Researcher: A lone tryptophan lies among the leucines and charged residues of a mostly helical site on the bacterial transcriptional regulator RutR. I want to compare variants of a nanobody aimed there, numbered sequentially along each chain.

The target is: MAIREYIRLKLEVSRDHPQASKLFCLEMLQGAPLLMGELTGDLKALVDEKSAIVSGWIDRGKLAPVDPQHLIFMIWATTQHYADFATQVEAVTGATLQDAAFFEQTVDNVQRMIIEGIRVR

The starting nanobody is: EVQLVESGGGVVQPGGSLRLSCAASGFTDGISIMYWYRQAAGIERELIASISSTGGTRYVDSVKGRFTISRDNSENTMYLQMNSLRAEDTGLYYCAKLVFYTGLRFMPALYALYWGQGTLVTVSS

A model of the two together, with the target as the first chain:
Amino acid sequence: MAIREYIRLKLEVSRDHPQASKLFCLEMLQGAPLLMGELTGDLKALVDEKSAIVSGWIDRGKLAPVDPQHLIFMIWATTQHYADFATQVEAVTGATLQDAAFFEQTVDNVQRMIIEGIRVR
Amino acid sequence: EVQLVESGGGVVQPGGSLRLSCAASGFTDGISIMYWYRQAAGIERELIASISSTGGTRYVDSVKGRFTISRDNSENTMYLQMNSLRAEDTGLYYCAKLVFYTGLRFMPALYALYWGQGTLVTVSS
């Protein structure tokens, strides 16, 4: 399932590029003083394109009816948390995504929770 | 293959000036921010200035008014003009580039941060 693969990929990016994720997060929290043009242009166009693909899957009965933009935001928020808030994650669990067992546990849990929410019943 | 190469470092007296360059090659991206970081001995790297692909800039307070970041997109090069240099500006200066990849056709973009090897700036009398 492409969404399942995308969730794993996002967690791999969070594991392998945590500073990139944090820099992007900080830019967003500050109101995008450097990137607002890119958000309203290229990023919006990308989200619109991917939302159309997800809508096509819903129309063909491959996914339960969900708002594609909220699905995308949920995937981003849940996967990027482990990079953007790694200090909190480590304080609570004793681990980060750099721990291979914790990484696989995270992938399994995030995938399962999101996929169960969008599965056709 | 992507690459960032800094140049322009050297030894300068307090109050002097230097201009650093960062040549970027091999990048094919739509969204990016470029950064200058510096690292003094025994201290973590410090972000000092940033510039977007559309020219928006930001600086930390300790360099505002003294340093100017700029970008020549036609030559894929970023610059840091450093004026009124102080001993505390001594360190290894790195450029970095945050890119936002437009990945696979069915997947939203991924991002990555790339680093240069650094250029040494020494401010001493």

Modeller: Every structure and effect on binding here is computed, a judgment of a predicted interface rather than a measurement.

Researcher: The binder's Ser52, in CDR2, rests against target Leu34 and hydrogen-bonds to its backbone. Is Ser52Met likely to make the binder stickier?

Modeller: No, it is predicted to be less sticky, so the starting design remains the current lead. No reliable pose emerges. Methionine lacks the hydroxyl and may be too long to fit beside the target's loop.

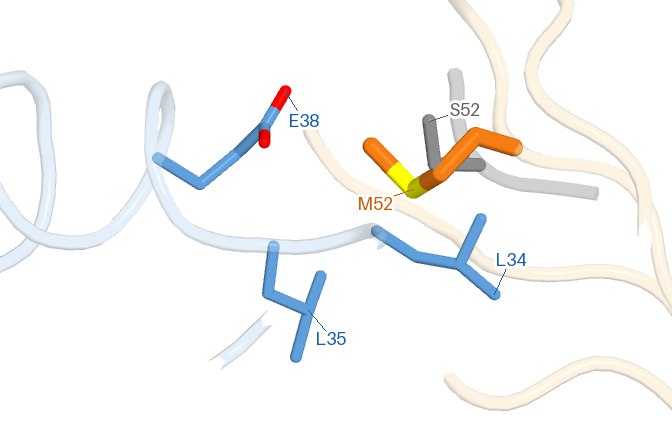
Ser52Met, with the old side chain gray, the new one orange, and target Leu34, Leu35 and Glu38 blue. Only one of the repeated predictions is pictured each time, with dashes for its possible hydrogen bonds; the text counts only contacts that most of the models share.

Researcher: In CDR3, Arg105 makes a backbone hydrogen bond with target Lys50, and Met107 leans on target Tyr6. With Arg105Asp+Met107Pro, would the binder hold on more firmly?

Modeller: No, about as firmly in the prediction, and neither is kept. Both new residues only graze the target. Binder Phe106 takes over from Pro108 in packing against target Lys50, which may compensate.

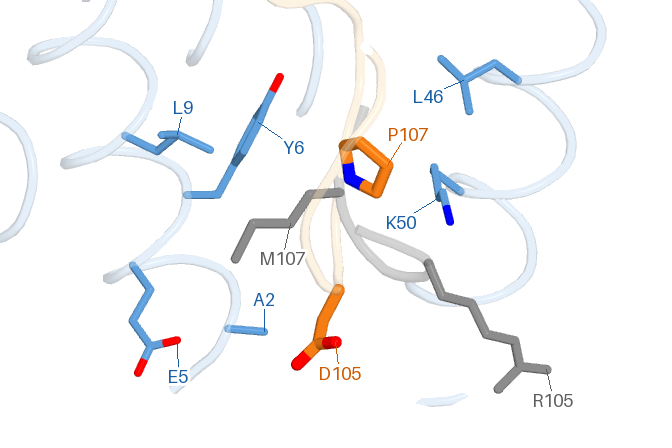
Arg105Asp+Met107Pro near target Tyr6, Leu46 and Lys50.

Researcher: Ile31 in CDR1 touches target Glu38 and Asp42, while Pro108 in CDR3 nestles among target Tyr6, Leu46, Lys50 and that tryptophan, Trp76. Does the binder attach better after Ile31Tyr+Pro108Tyr?

Modeller: No, modelled attachment is about as before, so the current lead stays. Tyr31 meets target Leu34, Leu35 and Glu38 and hydrogen-bonds to the Leu34 backbone, while Tyr108 lies on target Tyr6 and Leu9. Binder Ser53 and Arg105 lose their hydrogen bonds, so gains and losses may cancel.

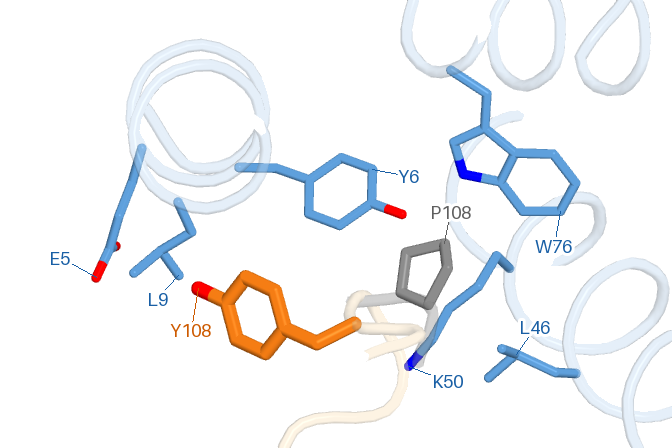
Pro108Tyr among target Tyr6, Leu9, Leu46 and Trp76.

Researcher: Arg58 in CDR2 hydrogen-bonds to target Gln30 and lies across target Pro33 and Leu34. Rate Arg58Ser+Pro108Leu, which also replaces the proline by target Trp76: helps, hurts or neutral?

Modeller: Neutral, as computed, and not carried forward. Ser58 only brushes target Leu34, and Leu108 contacts target Tyr6 and Leu9. Neither original side chain appears indispensable, despite its contacts.

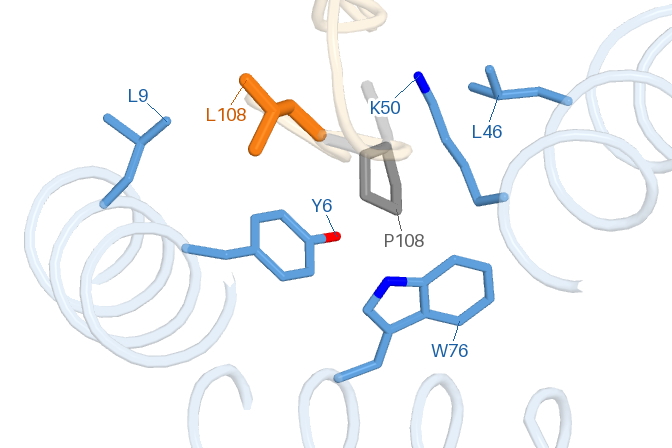
Pro108Leu beside target Tyr6, Leu9 and Trp76.

Researcher: Leu98 in CDR3 sits against target Ala20. Suppose I claim that Leu98Arg binds better than the current lead. Agree or disagree?

Modeller: Disagree; it is predicted to bind far worse, and leucine stays. The binder cannot be placed with confidence. A long, charged side chain probably suits this nonpolar patch of helix poorly.

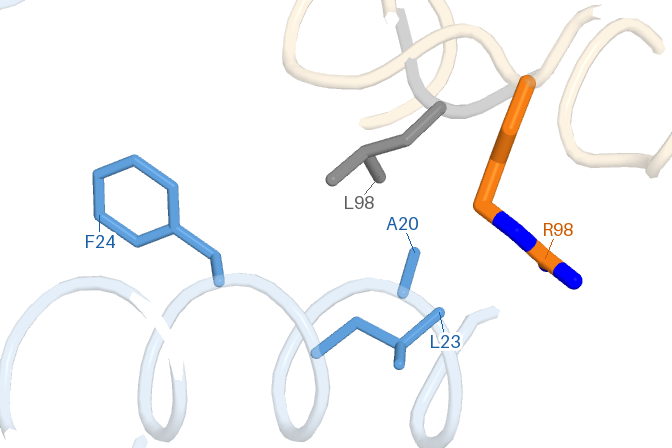
Leu98Arg facing target Ala20, Leu23 and Phe24.

Researcher: Also in CDR3, Phe100 contacts target Leu43, and Ala112 contacts target His17. Is Phe100Glu+Ala112His likely to be stickier?

Modeller: No, the prediction is far less sticky, so both are dropped. There is no dependable pose. Burying glutamate against leucine could be costly, or histidine could crowd its neighbours, but this trial cannot separate the two.

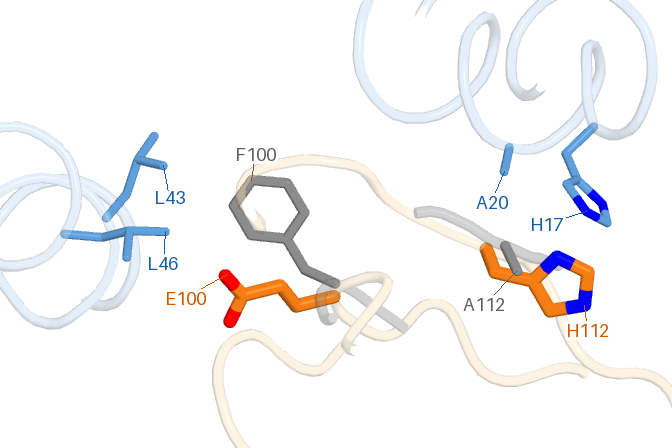
Phe100Glu+Ala112His with target His17, Ala20, Leu43 and Leu46.

Researcher: Would Met107Pro alone, replacing the methionine on target Tyr6, give a firmer hold?

Modeller: No, the expected hold is about the same, and methionine stays. Proline still packs against target Tyr6, suggesting that this contact does not need a long side chain.

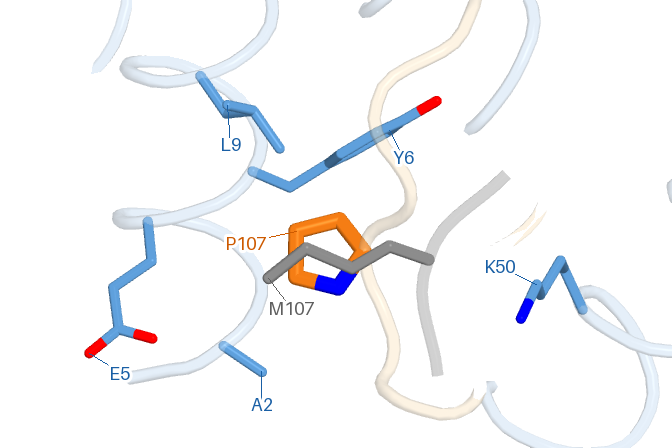
Met107Pro near target Tyr6, Leu9 and Lys50.

Researcher: Thr54 in CDR2 just skims target Leu34 and Glu38. Does the binder attach better after Thr54Ile?

Modeller: No, it is modelled to attach about as before, so the mutation is left out. Ile54 only grazes target Gly37 and Glu38, and is probably too peripheral to matter. Elsewhere, binder Ala109 gains a backbone hydrogen bond with target Lys10 and contact with target Trp76, without evident benefit.

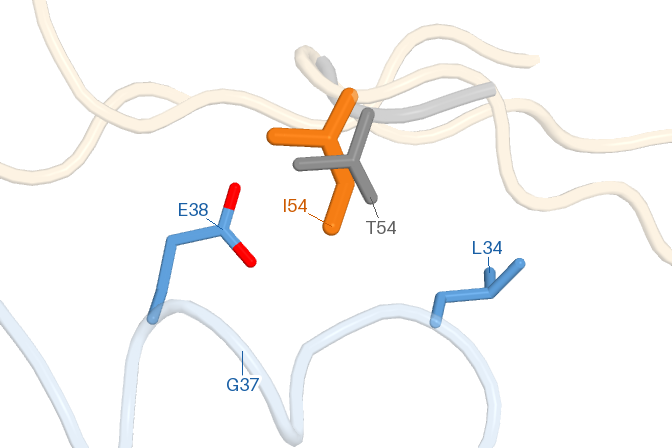
Thr54Ile beside target Leu34, Gly37 and Glu38.

Researcher: Tyr35 in CDR1 rests on target Leu23, a helical turn from Ala20, which binder Leu98 touches. How do you rate Tyr35Asn+Leu98Asn?

Modeller: It hurts predicted binding, and the current lead stands. The pose is uncertain, but smaller, polar side chains plausibly cover this hydrophobic surface poorly. Either mutation could be responsible.

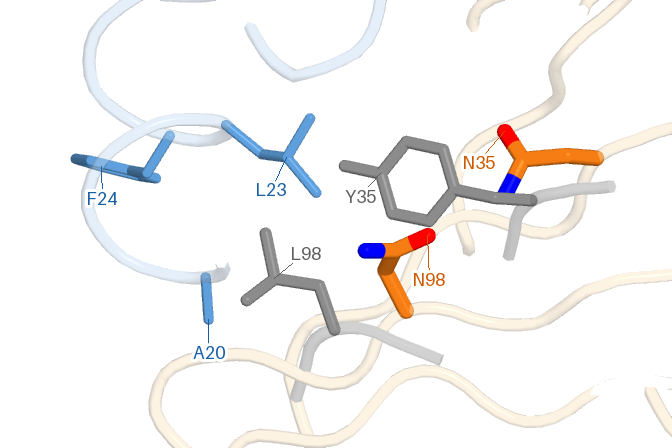
Tyr35Asn+Leu98Asn opposite target Ala20, Leu23 and Phe24.

Researcher: In CDR2, Ser53 hydrogen-bonds to target Glu38, and Arg58 engages target Gln30, Pro33 and Leu34. My claim is that Ser53Asp+Arg58Ile binds better. Do you agree?

Modeller: Agreed, it is predicted to bind better and becomes the current lead. Ile58 keeps the packing on target Pro33 and Leu34 without the hydrogen bond, and binder Ala109 gains a backbone hydrogen bond with target Lys10. Asp53, however, puts a negative charge near target Glu38, normally a liability. Isoleucine may suit the nonpolar loop, but the contacts do not fully explain the gain, and neither mutation can take the credit alone.

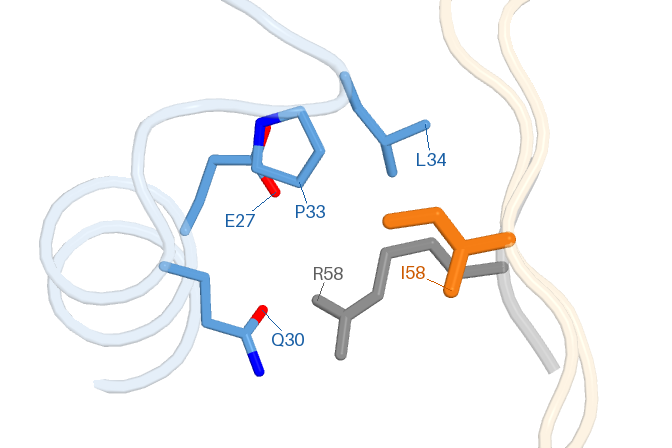
Arg58Ile with target Glu27, Gln30, Pro33 and Leu34.

Researcher: In this current lead, Ser52 still touches target Leu34. Is Ser52Asp likely to make it stickier?

Modeller: No, it is computed to be far less sticky, so serine stays. No trustworthy pose results. As with methionine, room may be short, and another negative charge beside binder Asp53 could add repulsion.

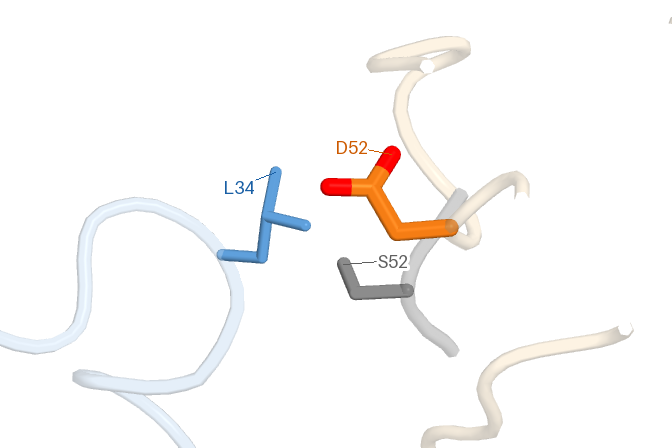
Ser52Asp next to target Leu34.

Researcher: Tyr35 lies on target Leu23, while Ser50 in CDR2 scarcely reaches target Leu34. Would Tyr35Arg+Ser50Thr hold on more firmly?

Modeller: No, far less firmly by prediction, and both are discarded. The binder's placement is unresolved. Losing the aromatic cover over target Leu23 would fit the asparagine trial too, though neither trial isolates binder Tyr35.

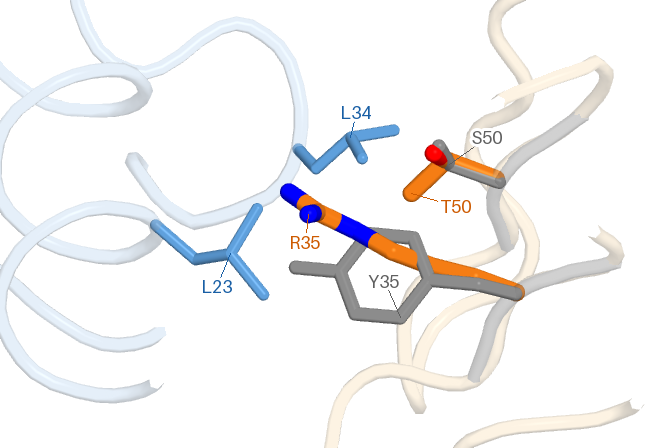
Tyr35Arg+Ser50Thr laid onto the earlier design's pose, with target Leu23 and Leu34.

Researcher: Binder Phe100 now contacts both Phe24 and Leu43 of the target. Is attachment better after Phe100Ile?

Modeller: Yes, modelled attachment is better, making this the current lead. Ile100 retains only the contact with target Phe24, and binder Tyr111 switches its hydrogen bond from target Ser21 to Gln80. A smaller hydrophobic side chain may let CDR3 settle more comfortably.

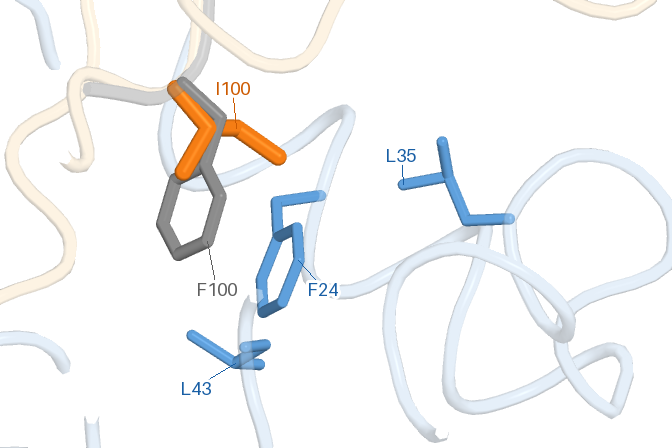
Phe100Ile among target Phe24, Leu35 and Leu43.

Researcher: Binder Ser52 and Ala112 touch target Leu34 and His17, respectively. Does Ser52Thr+Ala112Glu help, hurt or make no difference?

Modeller: It hurts predicted binding greatly and is not kept. Without a credible pose, I can only infer that one or both positions have little room, since every trial enlarging either fares worse.

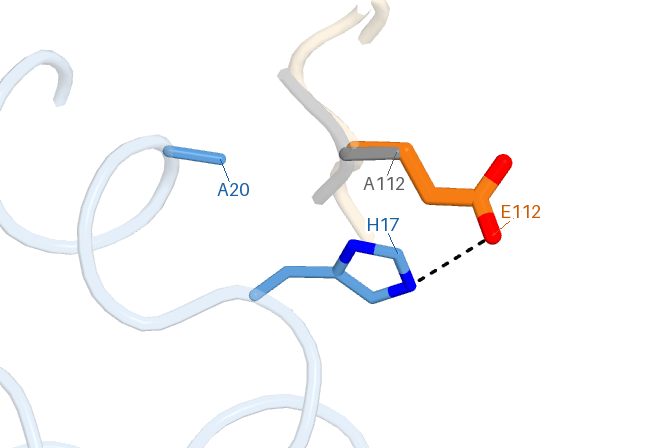
Ala112Glu beside target His17 and Ala20.

Researcher: In CDR3, Ala109 touches target Trp76 and makes a backbone hydrogen bond with target Lys10, while Leu110 lies on target Leu9 and Val13. I claim Ala109Gly+Leu110Ile binds better. Agree or disagree?

Modeller: Agree, it is predicted to bind far better, and both are kept. Gly109 preserves the hydrogen bond but leaves target Trp76, and Ile110 keeps leucine's partners. Binder Thr102 now meets target Asp42, and binder Leu104 gains contact with target Glu49 and a backbone hydrogen bond with Lys50, although binder Tyr111 loses its packing against target Gln80. Glycine's flexibility or isoleucine's branching may reseat the loop; their contributions cannot be separated.

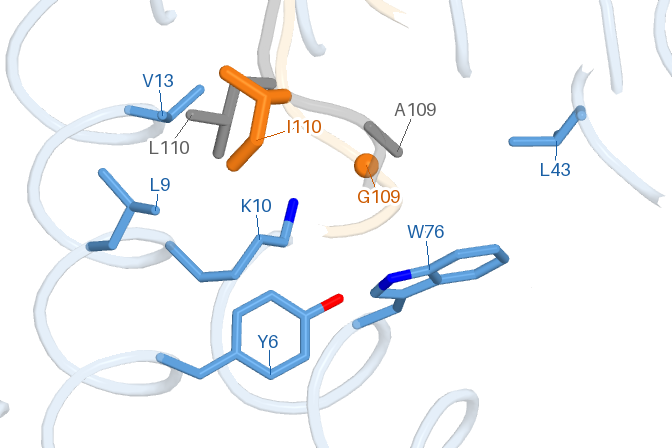
Ala109Gly+Leu110Ile with target Leu9, Lys10, Val13 and Trp76.

Researcher: Which design ranks best overall?

Modeller: The one carrying Ser53Asp+Arg58Ile+Phe100Ile+Ala109Gly+Leu110Ile. It has a confidently modelled interface and is predicted to bind far better than the start.

Its sequence is: EVQLVESGGGVVQPGGSLRLSCAASGFTDGISIMYWYRQAAGIERELIASISDTGGTIYVDSVKGRFTISRDNSENTMYLQMNSLRAEDTGLYYCAKLVIYTGLRFMPGIYALYWGQGTLVTVSS

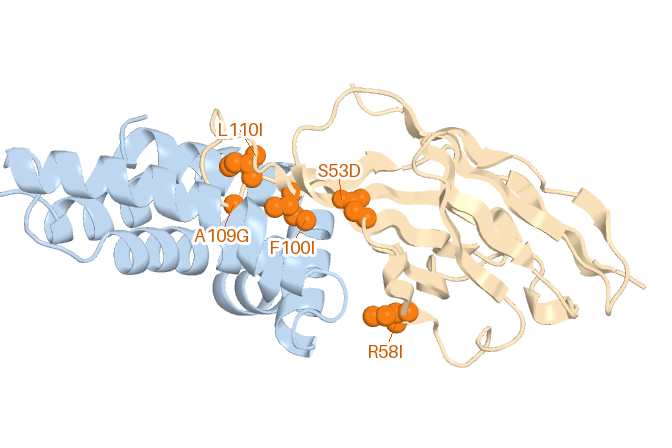
The whole final complex, with the target pale blue, the binder pale orange and side chains that differ from the start as orange spheres.

Researcher: What does this target want from a binder?

Modeller: The predictions favor mostly hydrophobic coverage, led by CDR3. That means Leu98 on target Ala20, Ile100 on target Phe24, and Gly109 paired with Ile110 along target Leu9, Lys10 and Val13. Binder Tyr111 and Leu113 also pack around target Ala20, though no trial varies them. From the other loops, they favor aromatic Tyr35 on target Leu23, small Ser52 against target Leu34, and Ile58, accompanied by Asp53, over target Pro33 and Leu34.

Binder positions 54 and 107 tolerate the mutations tried, as does 108 in combination. The predictions argue against arginine at binder position 98 and larger residues at 52. Less certainly, because those mutations come in pairs, they also discourage charged or small polar residues at 35, charge at 100, and bulk at 112.